Nanobody substitutions at a helix and strand of HisIE

The site on HisIE, a histidine biosynthesis protein from Lentilactobacillus, poses a mixed chemical problem. A helix and a strand present greasy side chains alongside charged groups and backbone that needs hydrogen-bond partners. A binder has to cover the first without stranding the rest.

The target, possibly one domain of the protein, is: MVPTIVVDDKTDQVLMMAYVNEESYQLSLKTMQTWFWSRSRKELWHKGETSGNTQQIVAIQIDCDEDTLLMRVIPAGPACHTGHTSCFYRTVVDKNQEE

The starting nanobody is: QVQLVESGGGLVQAGGSLRLSCAASESTFSELIMGWFRQAPGPEREFVATISPDGDETYYRNSVKGRFTISRDNAKNTVYLQMNNMKPEDTAVYYCAALKQDPGSRWVARVYWGQGTQVTVSS

Computed backbone of the complex, before any changes:
Amino acid sequence: MVPTIVVDDKTDQVLMMAYVNEESYQLSLKTMQTWFWSRSRKELWHKGETSGNTQQIVAIQIDCDEDTLLMRVIPAGPACHTGHTSCFYRTVVDKNQEE
Amino acid sequence: QVQLVESGGGLVQAGGSLRLSCAASESTFSELIMGWFRQAPGPEREFVATISPDGDETYYRNSVKGRFTISRDNAKNTVYLQMNNMKPEDTAVYYCAALKQDPGSRWVARVYWGQGTQVTVSS
Repeated sequence: MVPTIVVDDKTDQVLMMAYVNEESYQLSLKTMQTWFWSRSRKELWHKGETSGNTQQIVAIQIDCDEDTLLMRVIPAGPACHTGHTSCFYRTVVDKNQEE
Repeated sequence: QVQLVESGGGLVQAGGSLRLSCAASESTFSELIMGWFRQAPGPEREFVATISPDGDETYYRNSVKGRFTISRDNAKNTVYLQMNNMKPEDTAVYYCAALKQDPGSRWVARVYWGQGTQVTVSS
């Protein structure tokens, strides 16, 4: 099971992070859309199956230690169930705001 | 660098049939996962069908199962979409897609797209 970062291919915005196992990875390749493994529900998860907010894969990359995937996508809609484009919408610290 | 060129689009009456073709400029075509996607008026491009490199596994959007058939001819570097019993909601630009895995890592892949071909289904 491998953590996977999902990035908007056009904007370079990090959209979300989820987990991929072998079965969800093969489904991602076969459909060219993101599939994950839900650790909490212990089931395969096709992102956007119900909402229509699917994520069309443009590229898949792996980090130097081969333990984390990066998927570049064209999203059909918001990645976050809250309606935000990205699940990373709350800020804990931002030193760039000090300018 | 996979170049994809779709053909076979056009106008068809509801209930009719149309066959799309996609020719690939790629010496490793038989290693690619091939697929068809479509975009109707609106922002989203939707999955239609994909086919494994050897042609043994196919995967379809539920709304097209039983009406559309994806196939491939690896000797001609071509993938096809046979569309039968067409409906007005099938009207879209149809895109050919190819997923190429890096030969050095099963975890590295890239998707290439064609320019699209218009399909219009009249009532």

Residues are numbered sequentially along each chain, not by an antibody scheme. All structures and changes in binding here are predictions, not measurements.

At the start, the nanobody's CDR3 makes backbone hydrogen bonds to the target strand at Val58 and Ile60. Its CDR2 meets the end of the target helix at Lys30 and Thr31, and CDR1, CDR3 and framework side chains gather around target Met32. Each variant is made from the current lead and compared with it.

With tryptophan 107 changed to phenylalanine in CDR3, predicted affinity is essentially flat. Both rings lie against target Tyr25, Ile62 and Leu69, which suggests that a smaller aromatic can serve this hydrophobic patch. The lead keeps tryptophan.

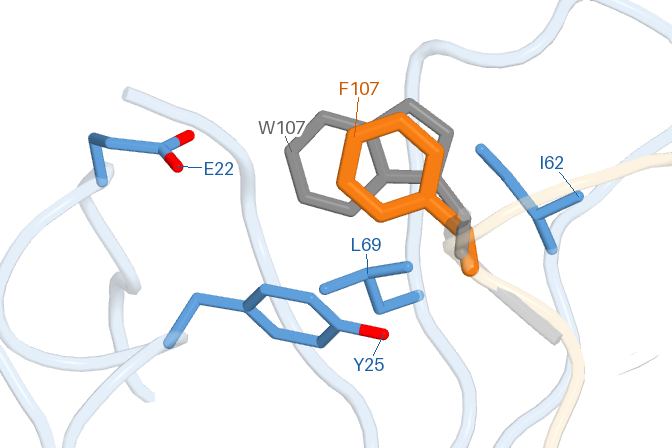
Tryptophan 107 to phenylalanine, with the old side chain gray, the new one orange, and target Glu22, Tyr25, Ile62 and Leu69 blue. Here and below, any dashes link polar atoms that lie close in one sampled model; the description keeps to bonds found in a majority of the models.

Changing leucine 99 to valine in CDR3 is predicted to be strongly destabilizing for binding. Leucine rests against target Leu29 and Met32, whereas the variant cannot be placed reliably on the target. A shorter side chain that branches near the backbone probably fails to reach that surface.

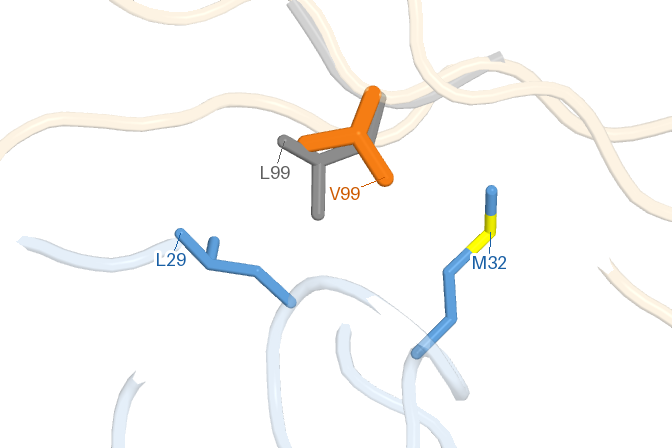
Leucine 99 to valine, with target Leu29 and Met32.

For valine 108 to tyrosine, also in CDR3, computed affinity declines. Valine only grazes target Tyr25, Ile60 and Ile62. Tyrosine lies against target Gln61 and Ile62 and hydrogen-bonds to the latter's backbone, while binder Arg106 gains contact with target Tyr25. These added contacts do not explain the decline.

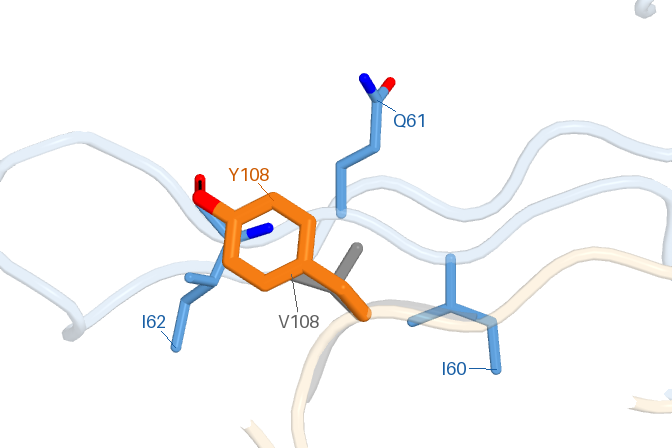
Valine 108 to tyrosine, with target Ile60, Gln61 and Ile62.

When isoleucine 33 to leucine in CDR1 is combined with tryptophan 107 to lysine and valine 108 to phenylalanine, modelled binding moves sharply downward. No dependable complex emerges. The original Ile33 touches target Leu29 and Met32, and Trp107 covers a hydrophobic patch where a charge seems ill suited, but no single substitution can be blamed.

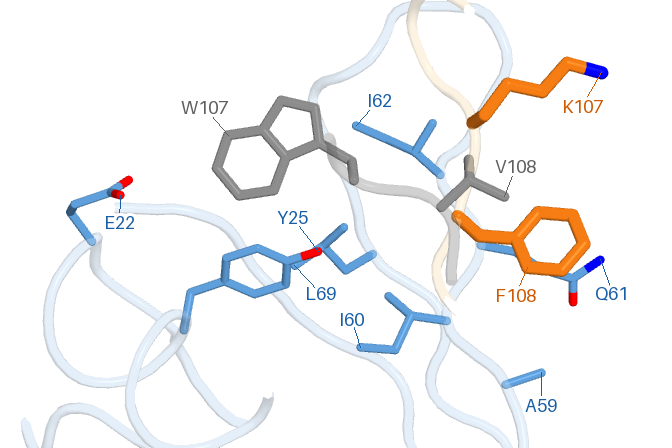
Tryptophan 107 to lysine and valine 108 to phenylalanine, laid onto the earlier pose, with target Tyr25, Ile60, Ile62 and Leu69.

A variant carrying isoleucine 33 to glutamine, with alanine 98 to lysine and leucine 99 to tyrosine in CDR3, is expected to bind far less tightly. Its position on the target is uncertain. The original residues all lie near target Met32, though alanine only brushes it. Polar or bulky groups may suit that greasy spot poorly, but their separate effects are unknown.

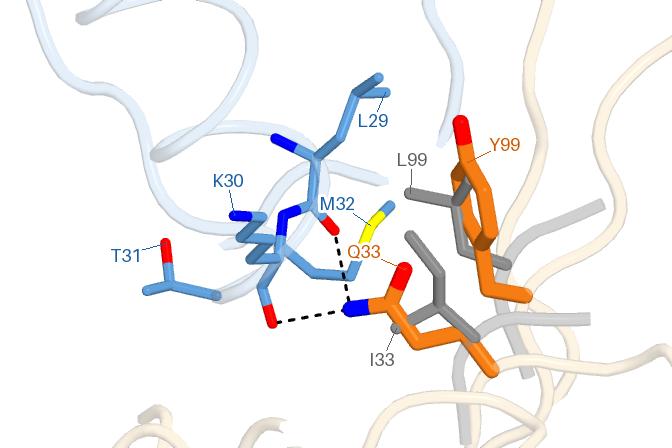
Isoleucine 33 to glutamine and leucine 99 to tyrosine, with target Leu29, Lys30, Thr31 and Met32.

Threonine 50 to histidine, in CDR2, brings a large decline in predicted affinity. Threonine touches target Lys30 and Thr31 and hydrogen-bonds to the Lys30 backbone. Histidine keeps the touch but loses the bond. Exposed carbonyls at a helix end want a donor, and the ring probably cannot offer one where the small hydroxyl does.

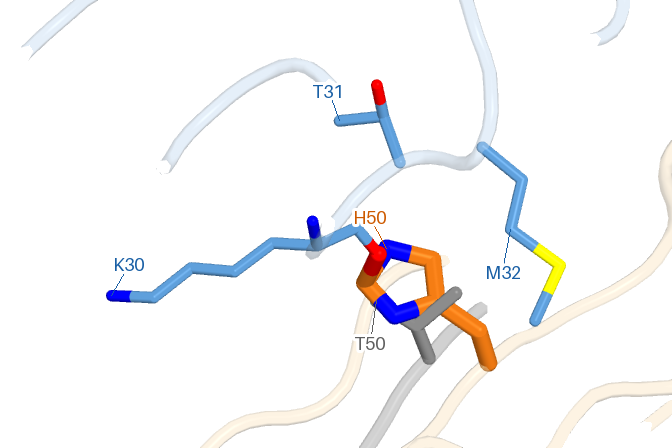
Threonine 50 to histidine, with target Lys30, Thr31 and Met32.

With valine 111 changed to tryptophan in CDR3, predicted affinity is far down. Valine fits against target Met32, Ile57 and Val58 while pairing its backbone with Val58. The variant has no trustworthy bound arrangement, plausibly because the indole cannot fit where the two backbones must approach.

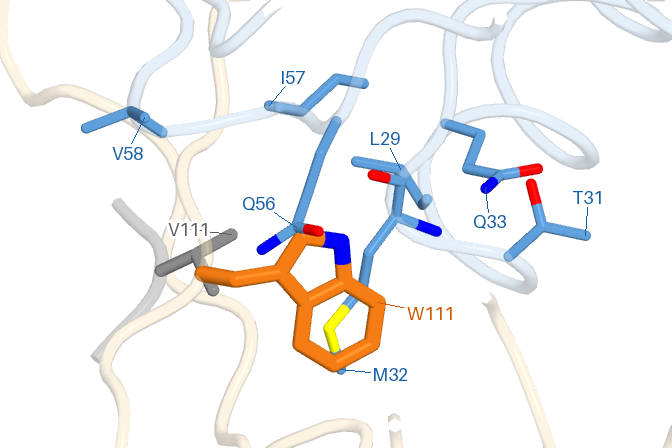
Valine 111 to tryptophan, laid onto the earlier pose, with target Met32, Gln56, Ile57 and Val58.

Replacing glycine 35 with isoleucine in CDR1 is computed to destabilize binding severely. Glycine makes only glancing contact with target Met32, and the variant settles into no convincing complex. The absence of a side chain here may be what leaves room for the methionine.

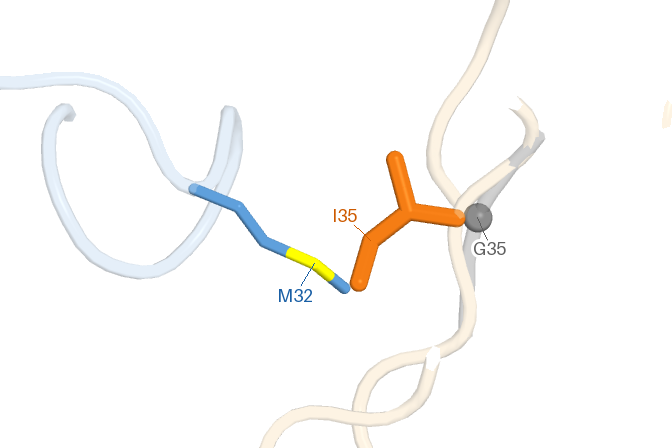
Glycine 35 to isoleucine, laid onto the earlier pose, with target Met32.

For valine 108 to phenylalanine on its own, computed affinity falls below the current lead's. Like tyrosine, the ring reaches target Gln61 and Ile62, though without the hydrogen bond. Both aromatics add contact and both fare worse, so the ring itself may carry a cost that the contacts do not reveal.

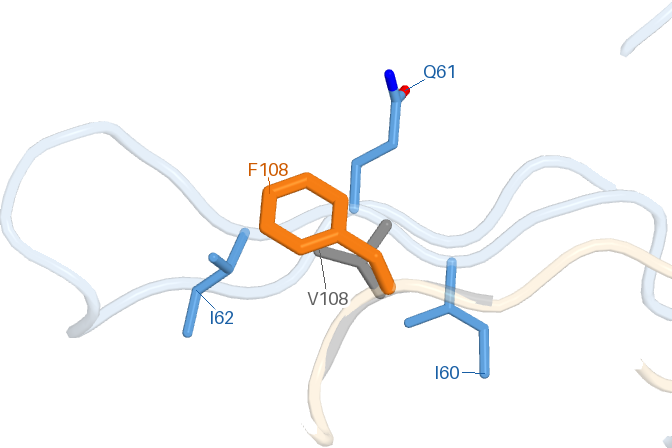
Valine 108 to phenylalanine, with target Ile60, Gln61 and Ile62.

After glutamine 101 to tyrosine in CDR3, modelled binding drops steeply. Either residue merely skims target Tyr25 and Leu29. The losses lie elsewhere: binder Trp107 leaves target Leu69, and binder Ala109 loses its side-chain contact with target Ile60. The ring seems to disturb the seating of the loop.

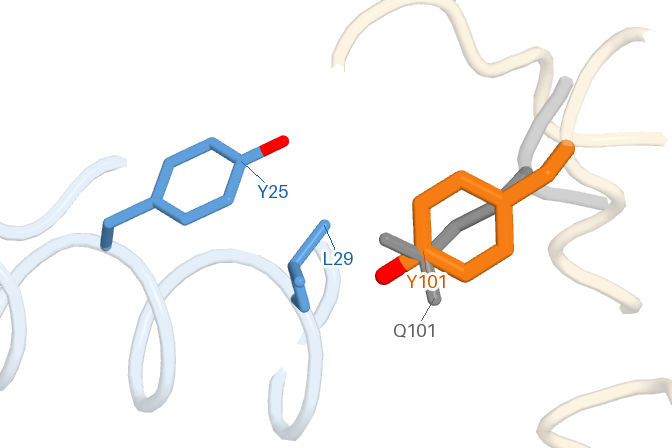
Glutamine 101 to tyrosine, with target Tyr25 and Leu29.

The tyrosine 59 to histidine variant, in CDR2, is expected to bind about as tightly as the current lead. Either ring rests on target Thr31, and the loss of contact between binder Trp113 and target Gln56 has little apparent cost. Tyrosine stays.

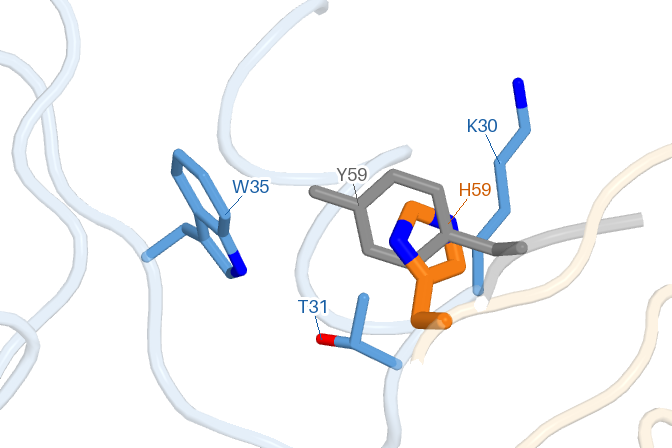
Tyrosine 59 to histidine, with target Lys30, Thr31 and Trp35.

Alanine 109 to isoleucine, in CDR3, lowers predicted affinity. The backbone hydrogen bond and side-chain contact with target Ile60 survive, and isoleucine also reaches target Leu29. However, binder Val111 comes away from target Met32, suggesting that the extra bulk displaces a neighbor. The starting design remains the lead.

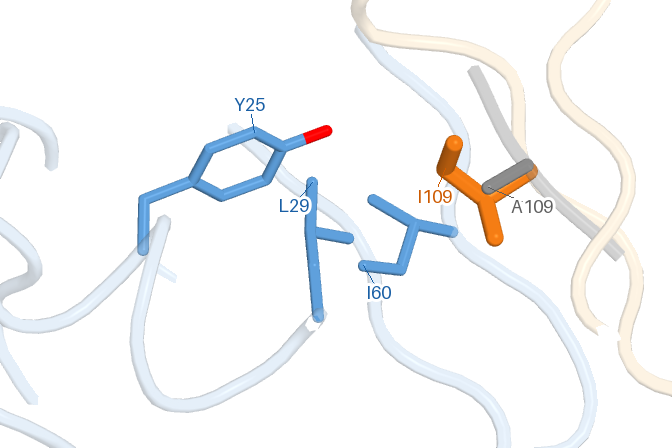
Alanine 109 to isoleucine, with target Tyr25, Leu29 and Ile60.

With threonine 50 to serine, alanine 98 to leucine and, in CDR3, arginine 106 to proline together, predicted affinity is up. Serine keeps the hydrogen bond to the target's Lys30 backbone with less side-chain contact, and leucine, like alanine, scarcely meets target Met32. Proline gives up arginine's salt bridge to target Glu22 but retains the backbone hydrogen bond to target Tyr25. It might stiffen the loop, but the contacts do not explain the gain, and no substitution can take sole credit. All three pass into the new lead.

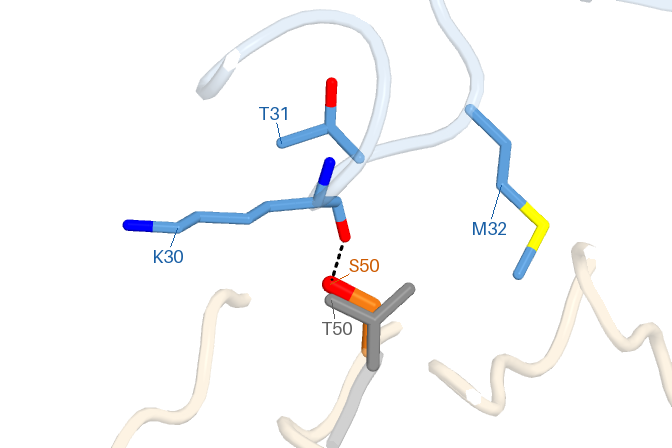
Threonine 50 to serine, with target Lys30, Thr31 and Met32.

Combining isoleucine 33 to tyrosine, tyrosine 59 to aspartate and alanine 109 to valine is predicted to be highly destabilizing for binding. In the current lead, Ile33 touches target Leu29 and Lys30, Tyr59 covers target Leu27, Lys30 and Thr31, and Ala109 sits against target Ile60. The variant cannot be positioned with any certainty. Crowding or the lost ring at 59 could each contribute.

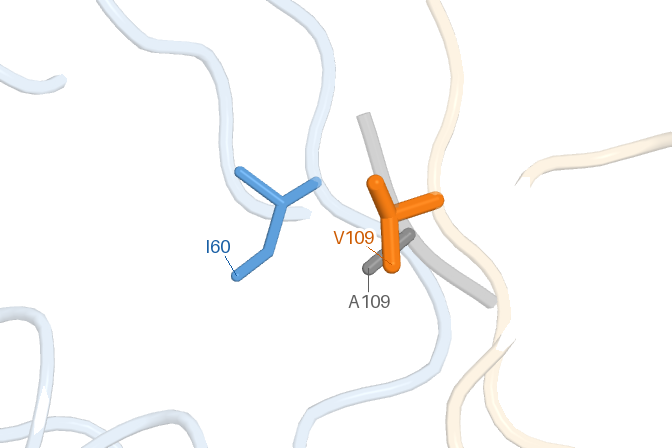
Alanine 109 to valine, with target Ile60.

For alanine 109 to leucine, computed affinity declines steeply. The backbone bond to target Ile60 holds, but the side-chain contact goes. Although binder Val108 gains target Gln61, binder Leu99 loses target Met32, and binder Pro106 and Trp107 both lose their hold on target Tyr25. As with isoleucine, a larger side chain appears to push neighboring residues off the target.

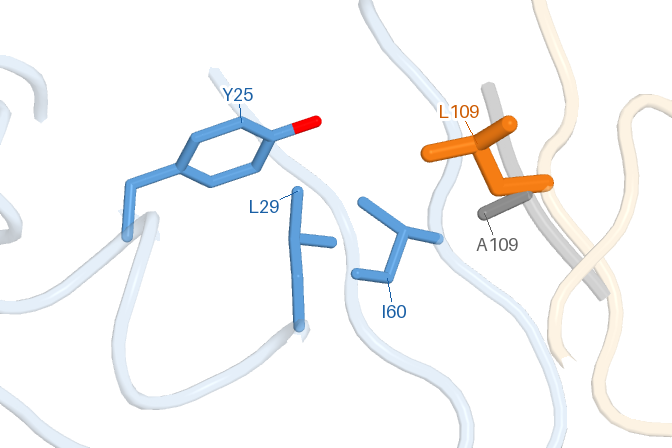
Alanine 109 to leucine, with target Tyr25, Leu29 and Ile60.

After isoleucine 33 to valine alone, modelled binding moves upward. The side chain keeps target Lys30 and trades Leu29 for Met32. Farther away, binder Glu44 shifts from target Ala76 to Ile74, and binder Asn62 gains a hydrogen bond to target Glu49. Removing a methyl group may let the whole nanobody settle more comfortably. This variant becomes the current lead.

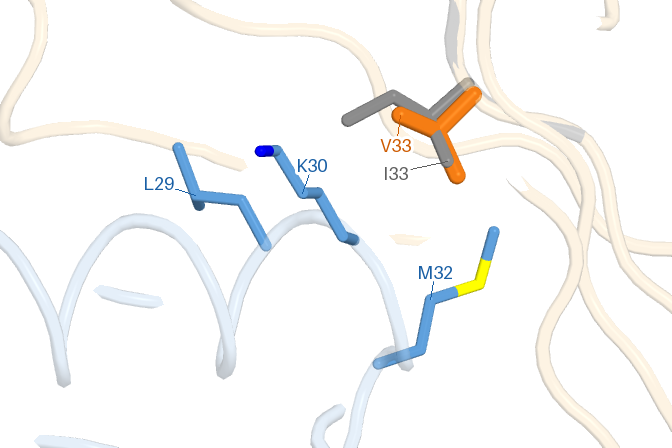
Isoleucine 33 to valine, with target Leu29, Lys30 and Met32.

The proline 106 to phenylalanine variant is expected to bind less tightly. Both residues make the backbone hydrogen bond to target Tyr25, and the phenyl ring finds no partner. Losing proline's restraint on the loop is a possible cause, and proline is retained.

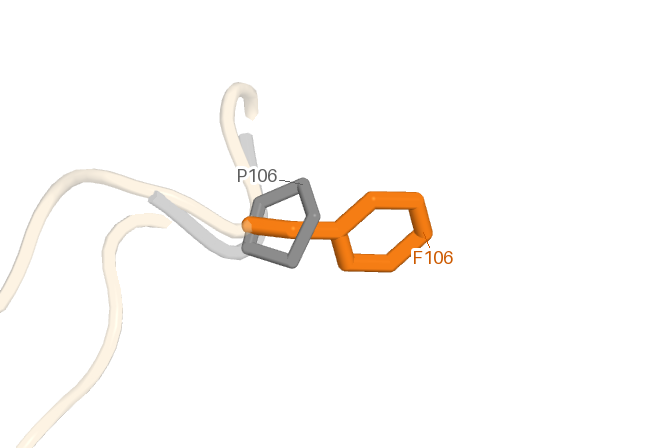
Proline 106 to phenylalanine, with no target residue close enough to be drawn.

Glutamate 57 to tyrosine, in CDR2, improves predicted affinity over the current lead. Glutamate touches target Lys30 and forms a salt bridge with it, whereas tyrosine spreads across target Leu27, Lys30 and Thr31. Binder Val33 gains target Thr31, binder Phe37 gains target Ile74, and binder Glu44 moves from Ile74 to target Lys10, while binder Phe47 leaves target Thr31 and Gln33. Covering the helix, including the lysine's hydrocarbon stem, is probably worth more than an exposed ion pair. The substitution is kept.

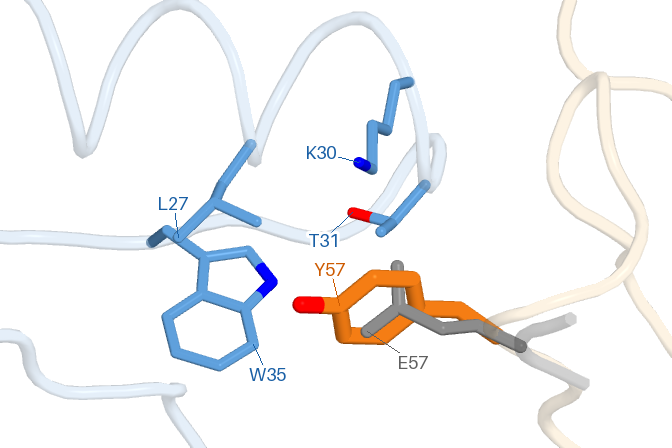
Glutamate 57 to tyrosine, with the old binder laid onto the new pose, beside target Leu27, Lys30, Thr31 and Trp35.

This last variant is the best overall, with a confidently modelled interface and far better predicted binding than the start. It carries Val33, Ser50, Tyr57, Leu98 and Pro106, and its Ser50 now hydrogen-bonds to the backbone of target Thr31.

Its sequence is: QVQLVESGGGLVQAGGSLRLSCAASESTFSELVMGWFRQAPGPEREFVASISPDGDYTYYRNSVKGRFTISRDNAKNTVYLQMNNMKPEDTAVYYCALLKQDPGSPWVARVYWGQGTQVTVSS

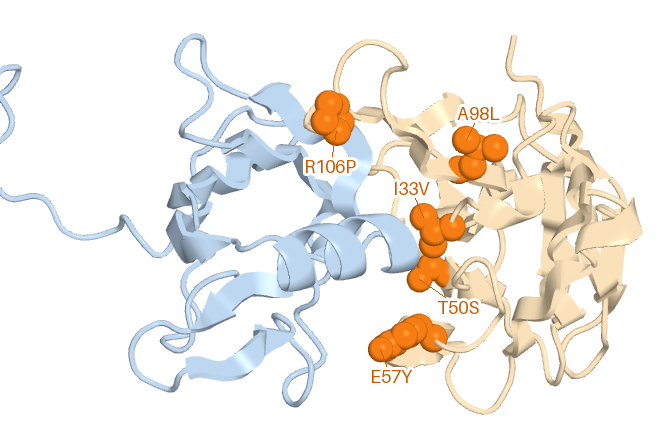
The final complex, with the target pale blue, the binder pale orange and side chains that differ from the start as orange spheres.

The predictions favor a binder that pairs its backbone with target Val58 and Ile60 through compact residues, alanine at 109 and valine at 111. Around target Leu29 and Met32 they favor leucine at binder position 99, valine at 33 and glycine at 35. The patch of target Tyr25, Ile62 and Leu69 takes tryptophan or phenylalanine at 107, with proline preferred to phenylalanine at 106. At the end of the target helix they favor a small hydroxyl at binder position 50, tyrosine at 57, and tyrosine or histidine at 59. Neither starting salt bridge appears essential. The predictions argue against shortening binder Leu99, adding bulk at 35, 50, 109 or 111, and placing aromatics at 101 or 108, even where a larger side chain makes new contacts.